# A nanobody against an acyl dehydratase from Pseudonocardia

A tyrosine in one strand of the target, an acyl dehydratase from Pseudonocardia, offered a binder both an aromatic ring to pack against and a backbone to pair with. The starting nanobody laid its CDR3 along this strand, while CDR1 and CDR2 faced a nearby helix and loop. All structures and outcomes described here were computed, not measured.

Target sequence: MSDHPLVGDPLGPVGHRPDAVELFQYSAVLWNSHRIHYDADYTRDVAGHPAVVVPGPLQGTYLEQLLTGWARPGRLVELRYRNRASAYVDEELLAHGRVLEVGTDGRTVRCEVWLATADGRTTTTGEGTVELGWT

Starting nanobody: QVQLQESGGGLVQAGGSLRLSCAASAAGVSISIMGWYRQAPGKERAAAAAAADDGDTGAADSVKGRFTISRDNAKNTVYLQMNSLKPEDTAVYYCAALVVGDVYILYWGQGTQVTVSS

Predicted starting complex, target first:
Amino acid sequence: MSDHPLVGDPLGPVGHRPDAVELFQYSAVLWNSHRIHYDADYTRDVAGHPAVVVPGPLQGTYLEQLLTGWARPGRLVELRYRNRASAYVDEELLAHGRVLEVGTDGRTVRCEVWLATADGRTTTTGEGTVELGWT
Amino acid sequence: QVQLQESGGGLVQAGGSLRLSCAASAAGVSISIMGWYRQAPGKERAAAAAAADDGDTGAADSVKGRFTISRDNAKNTVYLQMNSLKPEDTAVYYCAALVVGDVYILYWGQGTQVTVSS
């Protein structure tokens, strides 16, 4: 939370531990509901262990939540992200960010964001822009 | 660059209907998924419904059967028909658009308020 953000200010960390129920509910709604076979690792063979992969768009949702939670009140304008490594169901994923730039209006803030496992493996990196709300 | 413009929000009595619209300005950009999130007072934002460019749609269990999403690819516009509205549907509704490529790009609109009175 920041009323007057400064470059370098941290966002998060915010933890998430996706489970199979959450993946099913998410994929049925928005970004993966009709792309269930898009990610070959999404519901692949789990023989021997749950190597069930957390879909890229769901990882993006965790970064979106970091930005919108930090900017409350306010809104997300844009989030760009790229998957770097697989993330698996039942791993704890931590969303992090850092303020990169504050616009001259003091309300438009550009942040770097990333998702990493508890042991430090980065799975998704991105950059988001929010507009802070003053209430 | 994609910019989103929502419209259609307002005040309605429980049991009533509203239709939200969201037009995307997306010159030279193909939008893979368009949809709606909502944020109720004191709650985190939640997905409501989404439509892919191939005609596939999905909706959250909490609104299935009551909300219908449709999409006009030629106009880069998505619509949310909201029927049988309940007070718990009161929220700011945000249009969102996802461009899928080497990089995923998620755009959000400014939101439109929907208020359902009991």

Residues are numbered sequentially along each chain, not by an antibody scheme. Every substitution was made in the binder, and each variant was compared with the parent sequence, the best design up to that point.

## CDR3 at the target strand

The variant p.Thr57Asn/p.Tyr104Arg replaced a CDR2 threonine with no stable contact and a CDR3 tyrosine that packed on target Pro57 and Tyr81, pairing with the latter's backbone. Once these substitutions were made, the predicted interaction was severely undermined. No reliable pose emerged. Arginine probably substituted poorly for a ring on this surface, although its effect was not isolated.

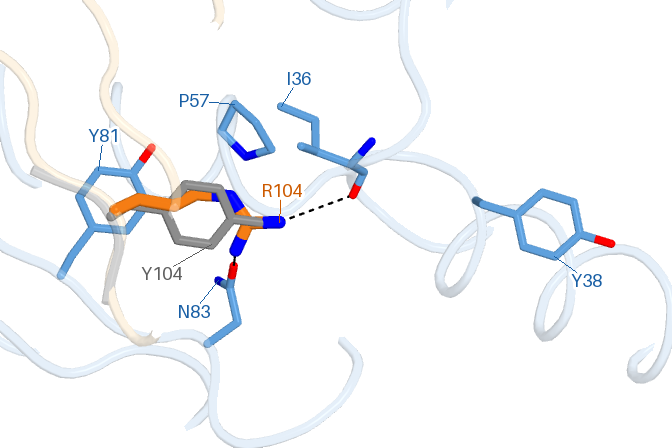
The p.Tyr104Arg substitution near target Pro57 and Tyr81, with the old side chain gray, the new one orange and target residues blue. Dashes in these pictures mark polar contacts in a single prediction; the text goes by what most predictions agree on, which may be fewer bonds.

In p.Ala96Asn/p.Ile105Pro, both in CDR3, the alanine had made no lasting contact and the isoleucine had rested on target Glu78 and Arg80. The pair was likely highly detrimental to binding. The complex could not be modelled with confidence. Proline restricts the backbone and lacks an amide hydrogen, so it may have distorted the strand pairing on either side.

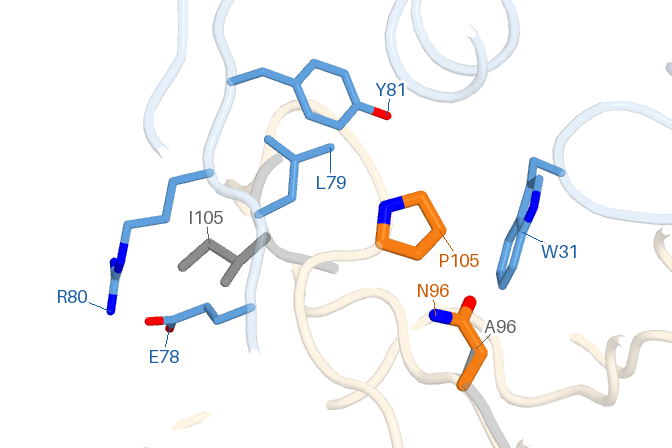
The p.Ala96Asn/p.Ile105Pro variant laid onto the parent's pose, with target Trp31, Glu78 and Arg80.

## CDR2 and the flanks of the strand

The substitutions p.Gly58Gln/p.Ala59Ile enlarged CDR2 residues that had only grazed target Ala28 and Val29. Predicted binding deteriorated. Gln58 packed on both target residues, while Ile59 found no stable partner. In the framework, Glu44 gained a salt bridge to target Arg72, but Trp108 lost its backbone hydrogen bond to target Arg75, suggesting a cost far from the substituted site.

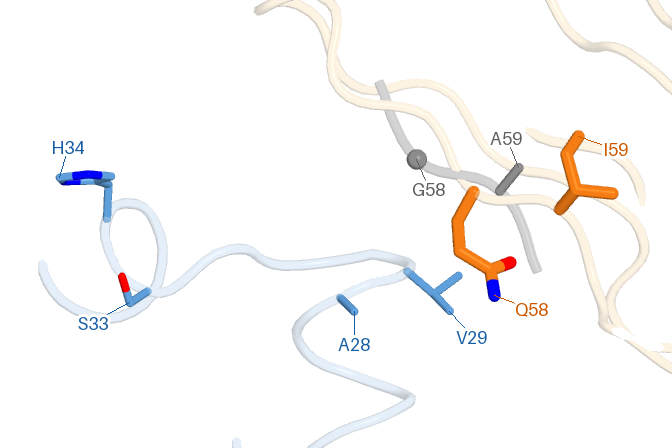
The p.Gly58Gln/p.Ala59Ile substitutions beside target Ala28 and Val29.

With p.Gly58Tyr, the same lightly touching glycine was replaced alone. In a word, the prediction was worse. Tyr58 packed on target Val29 and the pose shifted: binder Asp56 reached target Asn32, but binder Ile33 and Ala50 left target Trp31 and Leu30, respectively. The ring apparently made room for itself at the expense of existing packing.

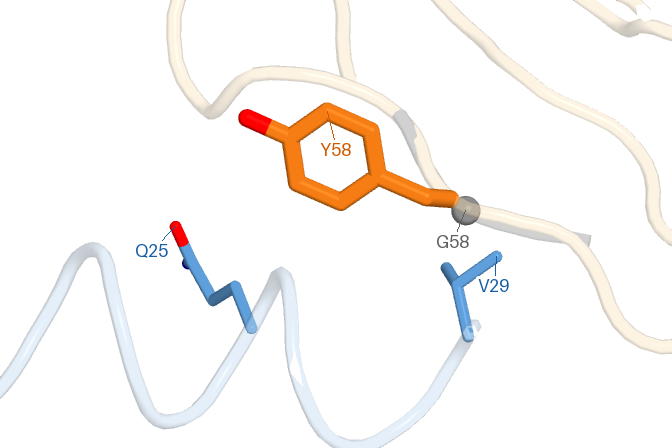
The p.Gly58Tyr substitution near target Gln25 and Val29, with the old binder laid onto the new pose.

The variant p.Asp56Leu/p.Val103Trp altered a CDR2 aspartate that brushed target His34 and a CDR3 valine that skimmed target Arg80, Tyr81 and Arg82. Its modelled binding strength was lower than the parent's. Leu56 packed on target Ser33, and Trp103 on target Tyr81 and Arg82, but binder Trp108 again lost its bond to target Arg75. The added bulk may have strained the fit along the strand.

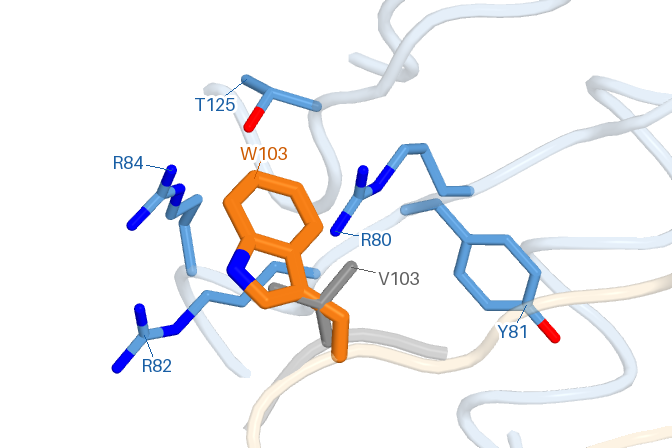
The p.Val103Trp substitution beside target Arg80, Tyr81 and Arg82.

The substitution p.Leu106Met replaced a CDR3 leucine that lay against target Glu64 and paired with the backbone of target Leu79. This binder was predicted to engage the target far less tightly than the parent. It had no dependable pose, so contacts could not explain why so conservative an exchange mattered so much.

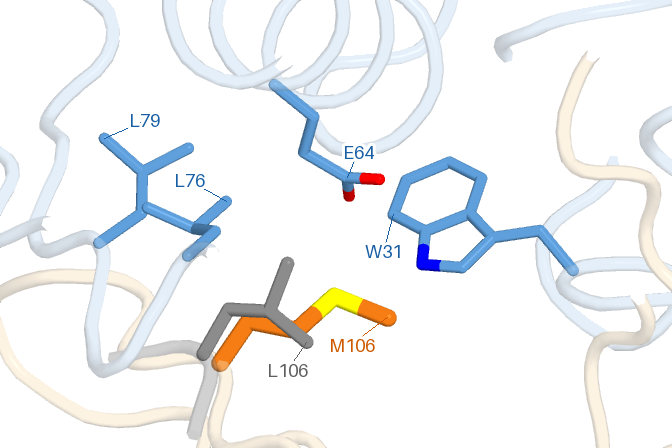
The p.Leu106Met substitution near target Glu64, Leu76 and Leu79.

In p.Gly58Arg, a long cationic side chain replaced the glycine next to target Ala28 and Val29. The computed interaction was weakened. Arg58 packed on target Ala28, while binder Ala50 lost target Leu30. All the larger residues tried here had accompanied a decline, suggesting that glycine let CDR2 sit close to the helix.

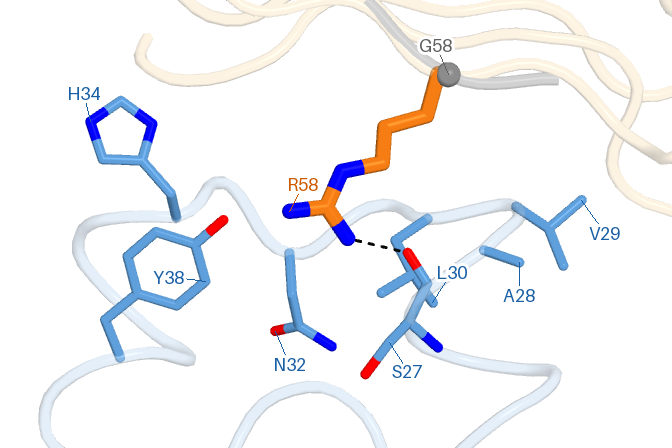
The p.Gly58Arg substitution near target Ala28, Val29 and Leu30.

The pair p.Asp56Thr/p.Val103Thr placed threonines at positions that had lightly touched target His34 and target Arg80 to Arg82, respectively. It was likely beneficial for binding, and it became the parent sequence. Thr56 packed on target Asn32 and Ser33, Thr103 on target Arg80 and Arg82, and binder Trp108 gained target Thr68. Small hydroxyl-bearing side chains plausibly suited these polar surfaces, although neither substitution could be credited alone.

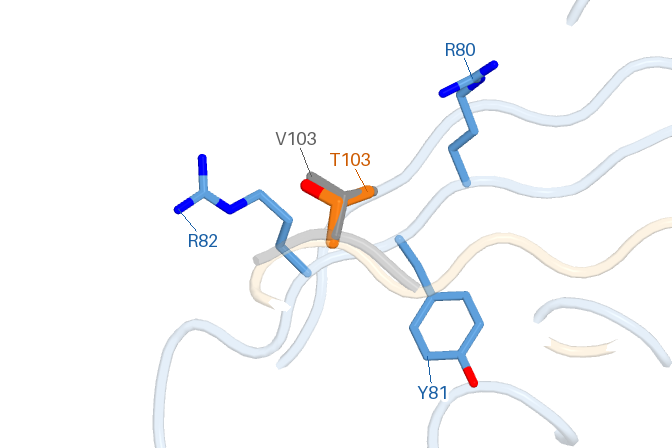
The p.Val103Thr substitution beside target Arg80, Tyr81 and Arg82.

## The loop around target Ser33 and His34

The substitution p.Thr56Glu lengthened and charged the residue now resting on target Asn32 and Ser33. Predicted binding held about steady, and the parent was retained. Glu56 kept only the packing on target Ser33, so the contact with target Asn32 seemed dispensable.

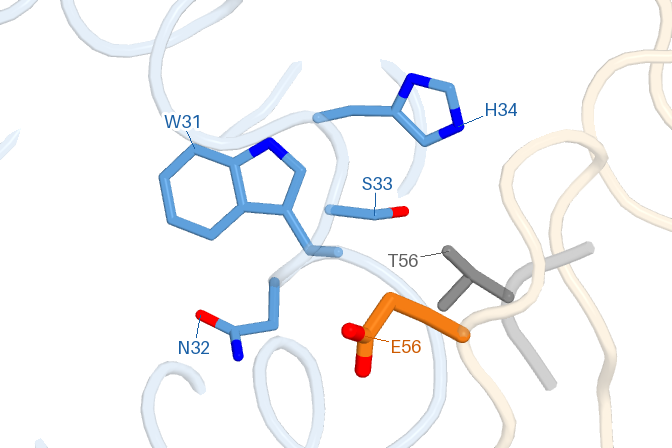
The p.Thr56Glu substitution near target Asn32 and Ser33.

In CDR1, p.Ser32Asn replaced a serine with no persistent target contact. The prediction was better, and this variant became the parent sequence. The binder's new Asn32 merely grazed target His34, too light a contact to explain the gain.

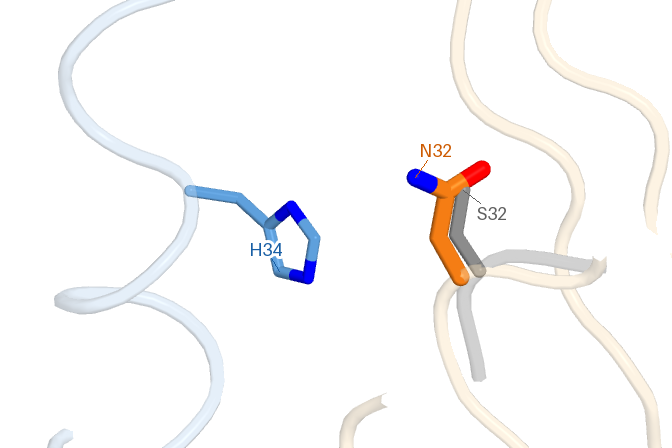
The p.Ser32Asn substitution beside target His34.

The variant p.Ala52Asp/p.Val100Ala/p.Asp102Ala changed a CDR2 alanine that brushed target His34, a CDR3 valine packed on target His37, and a CDR3 aspartate that skimmed target Tyr81 and Arg82. Its computed binding strength was far below the parent's. Asp52 lightly touched target Ser33 and His34, Ala100 only grazed target Arg35, and Ala102 kept the aspartate's faint contacts. Crowding a charge against the loop or removing one near target Arg82 could have been costly, but the causes were not separated.

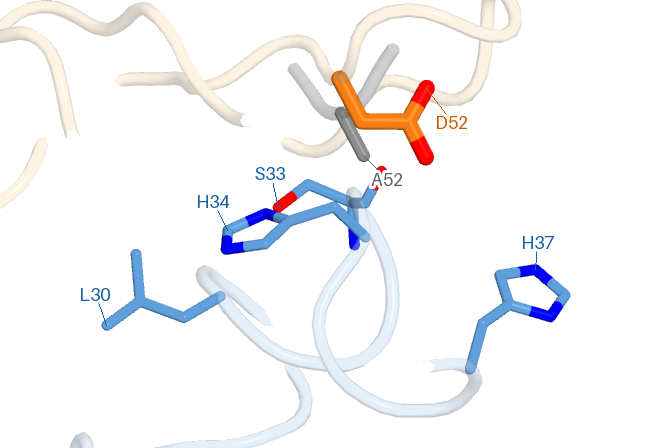
The p.Ala52Asp substitution near target Ser33, His34 and His37.

The substitution p.Thr56Glu was then made in the current parent, where the threonine lay against target Leu30. This binder was expected to engage the target about as tightly as the parent, which was kept. Glu56 packed on target Ser33 and binder Leu106 gained target Leu76, while binder Thr103 lost a hydrogen bond to target Arg82. These changes may have offset one another.

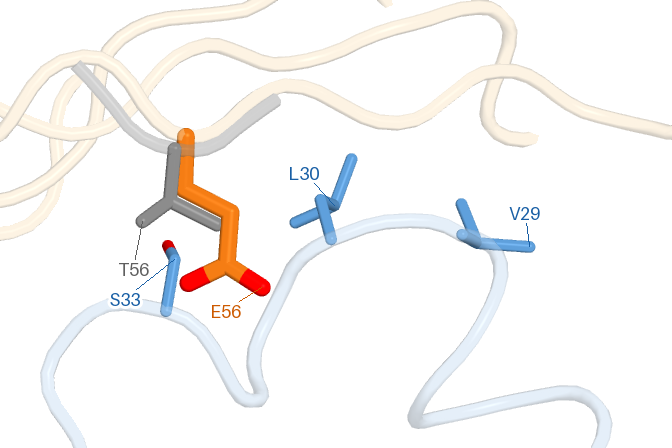
The p.Thr56Glu substitution near target Val29, Leu30 and Ser33.

## The strand near target Glu64 and the surrounding loops

The variant p.Thr56Glu/p.Leu106Asn replaced the threonine on target Leu30 and the leucine at target Glu64 and Leu79. With both substitutions, the predicted interaction was greatly undermined. No credible pose was found. Since Glu56 alone had been neutral, Asn106 was the likelier cause.

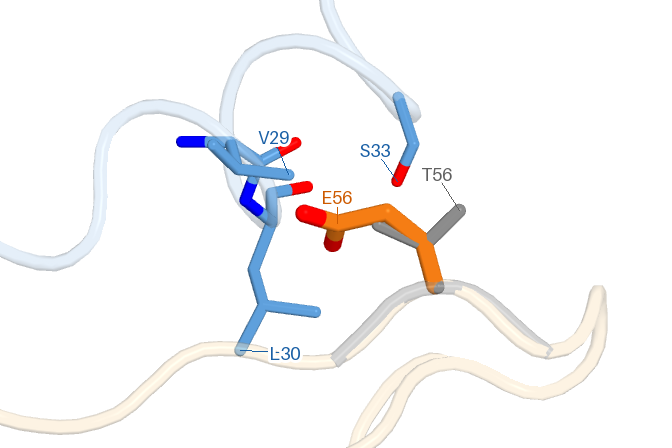
The p.Thr56Glu substitution near target Leu30 and Ser33, with the variant laid onto the parent's pose.

In p.Asp53Ile/p.Thr56Gly/p.Leu106Gln, those same positions changed along with a CDR2 aspartate that brushed target His34. The combination was likely very detrimental to binding. The pose was uncertain and no substitution was isolated, although the result fitted the sensitivity of binder position 106.

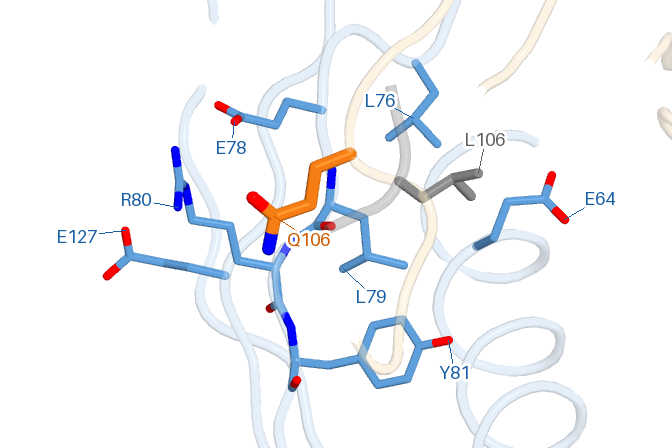
The p.Leu106Gln substitution near target Glu64 and Leu79, with the variant laid onto the parent's pose.

Made alone, p.Leu106Asn exchanged the leucine at target Glu64 and Leu79 for a small amide. Predicted binding deteriorated sharply. Again no reliable pose formed, suggesting that this parent depended on leucine to seat CDR3.

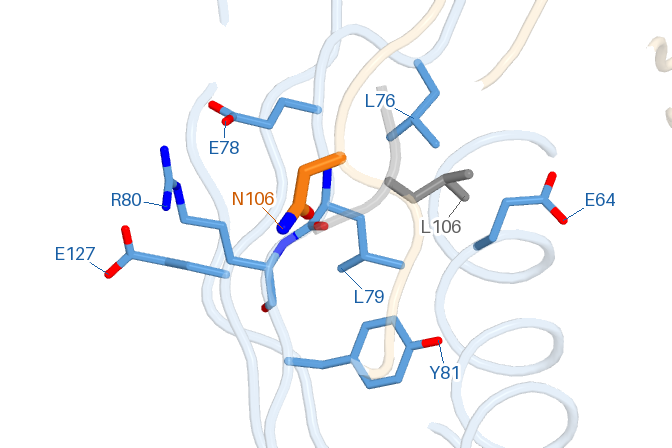
The p.Leu106Asn substitution near target Glu64, Leu76 and Leu79, with the variant laid onto the parent's pose.

The variant p.Asn32Lys/p.Asp54Gln/p.Tyr104Gln altered CDR1 and CDR2 residues that grazed target His34 and Ser33, respectively, and the tyrosine on target Pro57 and Tyr81. The prediction was much worse. The binder could not be placed confidently. As with Arg104, loss of the ring was a plausible but unisolated cause.

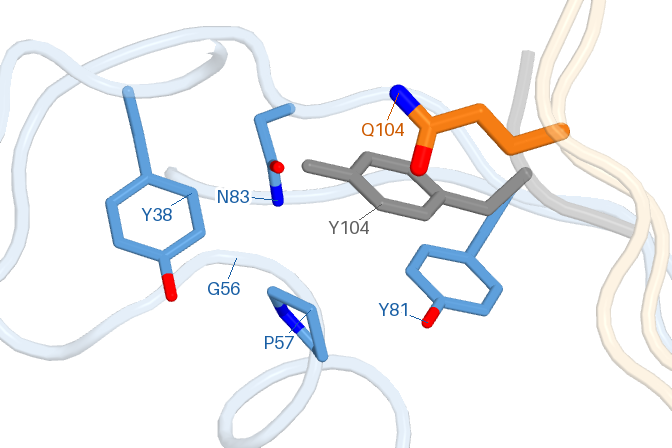
The p.Tyr104Gln substitution near target Pro57 and Tyr81, with the variant laid onto the parent's pose.

Within CDR3, p.Leu98Phe/p.Val100Ile/p.Leu106Asn replaced the residues packed on target Trp31, His37 and Glu64, respectively. Modelled binding strength was higher than the parent's, and the variant became the parent sequence. The pose shifted, leaving Phe98 without a stable contact and Ile100 just touching target Arg35. Asn106 kept the packing on target Glu64 and the pairing with target Leu79, and both it and binder Trp108 now hydrogen-bonded to that glutamate. Binder Ala47 gained target Val29, whereas binder Arg45 lost a salt bridge to target Glu64 and binder Thr103 its hydrogen bond to target Arg82. Because Asn106 had fared so poorly alone, one or both accompanying substitutions probably repositioned CDR3 so that the amide could reach the carboxylate.

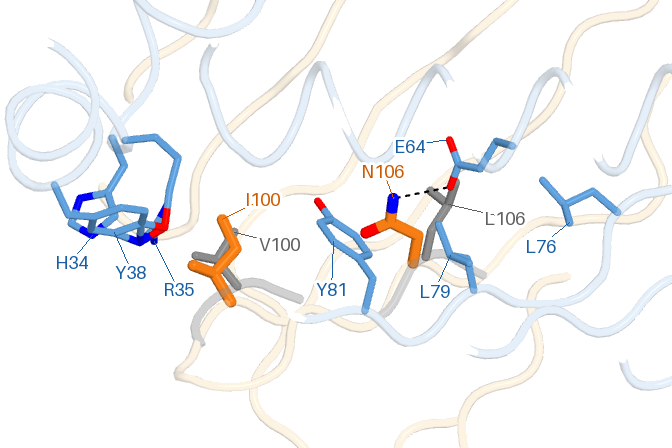
The p.Val100Ile and p.Leu106Asn substitutions with target Arg35, Glu64 and Leu79.

The variant p.Asp53Ser/p.Ile100Ala/p.Tyr104Phe changed an aspartate now salt-bridged to target Arg35, the isoleucine grazing that arginine, and the tyrosine on target Pro57 and Tyr81. This binder was predicted to engage the target far less tightly than the parent. Phe104 preserved the tyrosine's contacts, but neither Ser53 nor Ala100 held any. Losing the grip on target Arg35 seemed the likeliest reason, although a role for the tyrosine hydroxyl was not excluded.

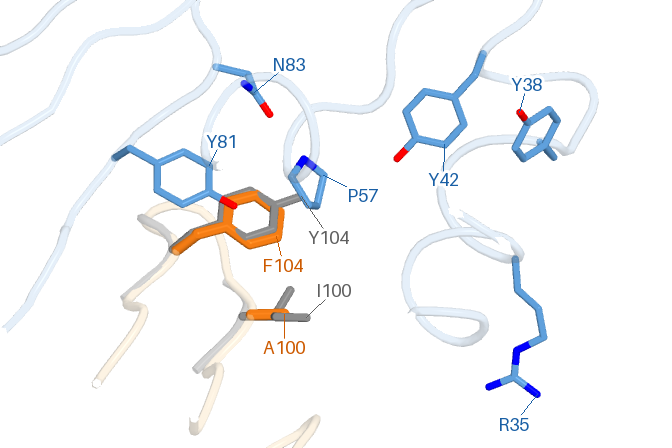
The p.Ile100Ala and p.Tyr104Phe substitutions with target Arg35, Pro57 and Tyr81.

## The assembled interface

The best design carried p.Ser32Asn/p.Asp56Thr/p.Leu98Phe/p.Val100Ile/p.Val103Thr/p.Leu106Asn. It was predicted to bind far better than the starting nanobody, with a confidently modelled interface.

Final nanobody: QVQLQESGGGLVQAGGSLRLSCAASAAGVSINIMGWYRQAPGKERAAAAAAADDGTTGAADSVKGRFTISRDNAKNTVYLQMNSLKPEDTAVYYCAAFVIGDTYINYWGQGTQVTVSS

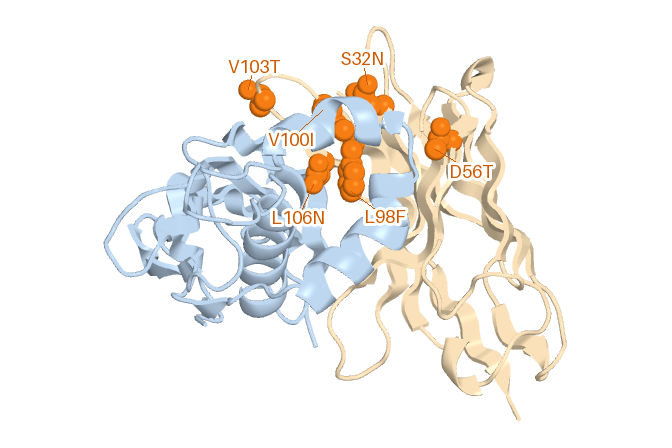
The final complex, with the target pale blue, the binder pale orange and side chains that differ from the start as orange spheres.

The predictions favored a binder whose residues 103 to 110 ran along the target strand, with backbone hydrogen bonds to target Tyr81, Leu79, Val77 and Arg75. This stretch carried a small polar residue at 103, tyrosine at 104 against target Pro57 and Tyr81, isoleucine at 105 over target Glu78 and Arg80, and the aromatic Tyr107 and Trp108. At binder position 106 they favored leucine, or asparagine bonded to target Glu64, the latter only in the company of Phe98 and Ile100.

Away from the strand, the favored binder had asparagine at 32, alanine at 52 against target Ser33, aspartate at 53 for target Arg35, and glycine at 58, while position 56 accepted threonine or glutamate. The predictions argued against large residues at binder position 58 and methionine at 106 and, less certainly because other substitutions accompanied them, against tryptophan at 103, a non-aromatic residue at 104 and proline at 105.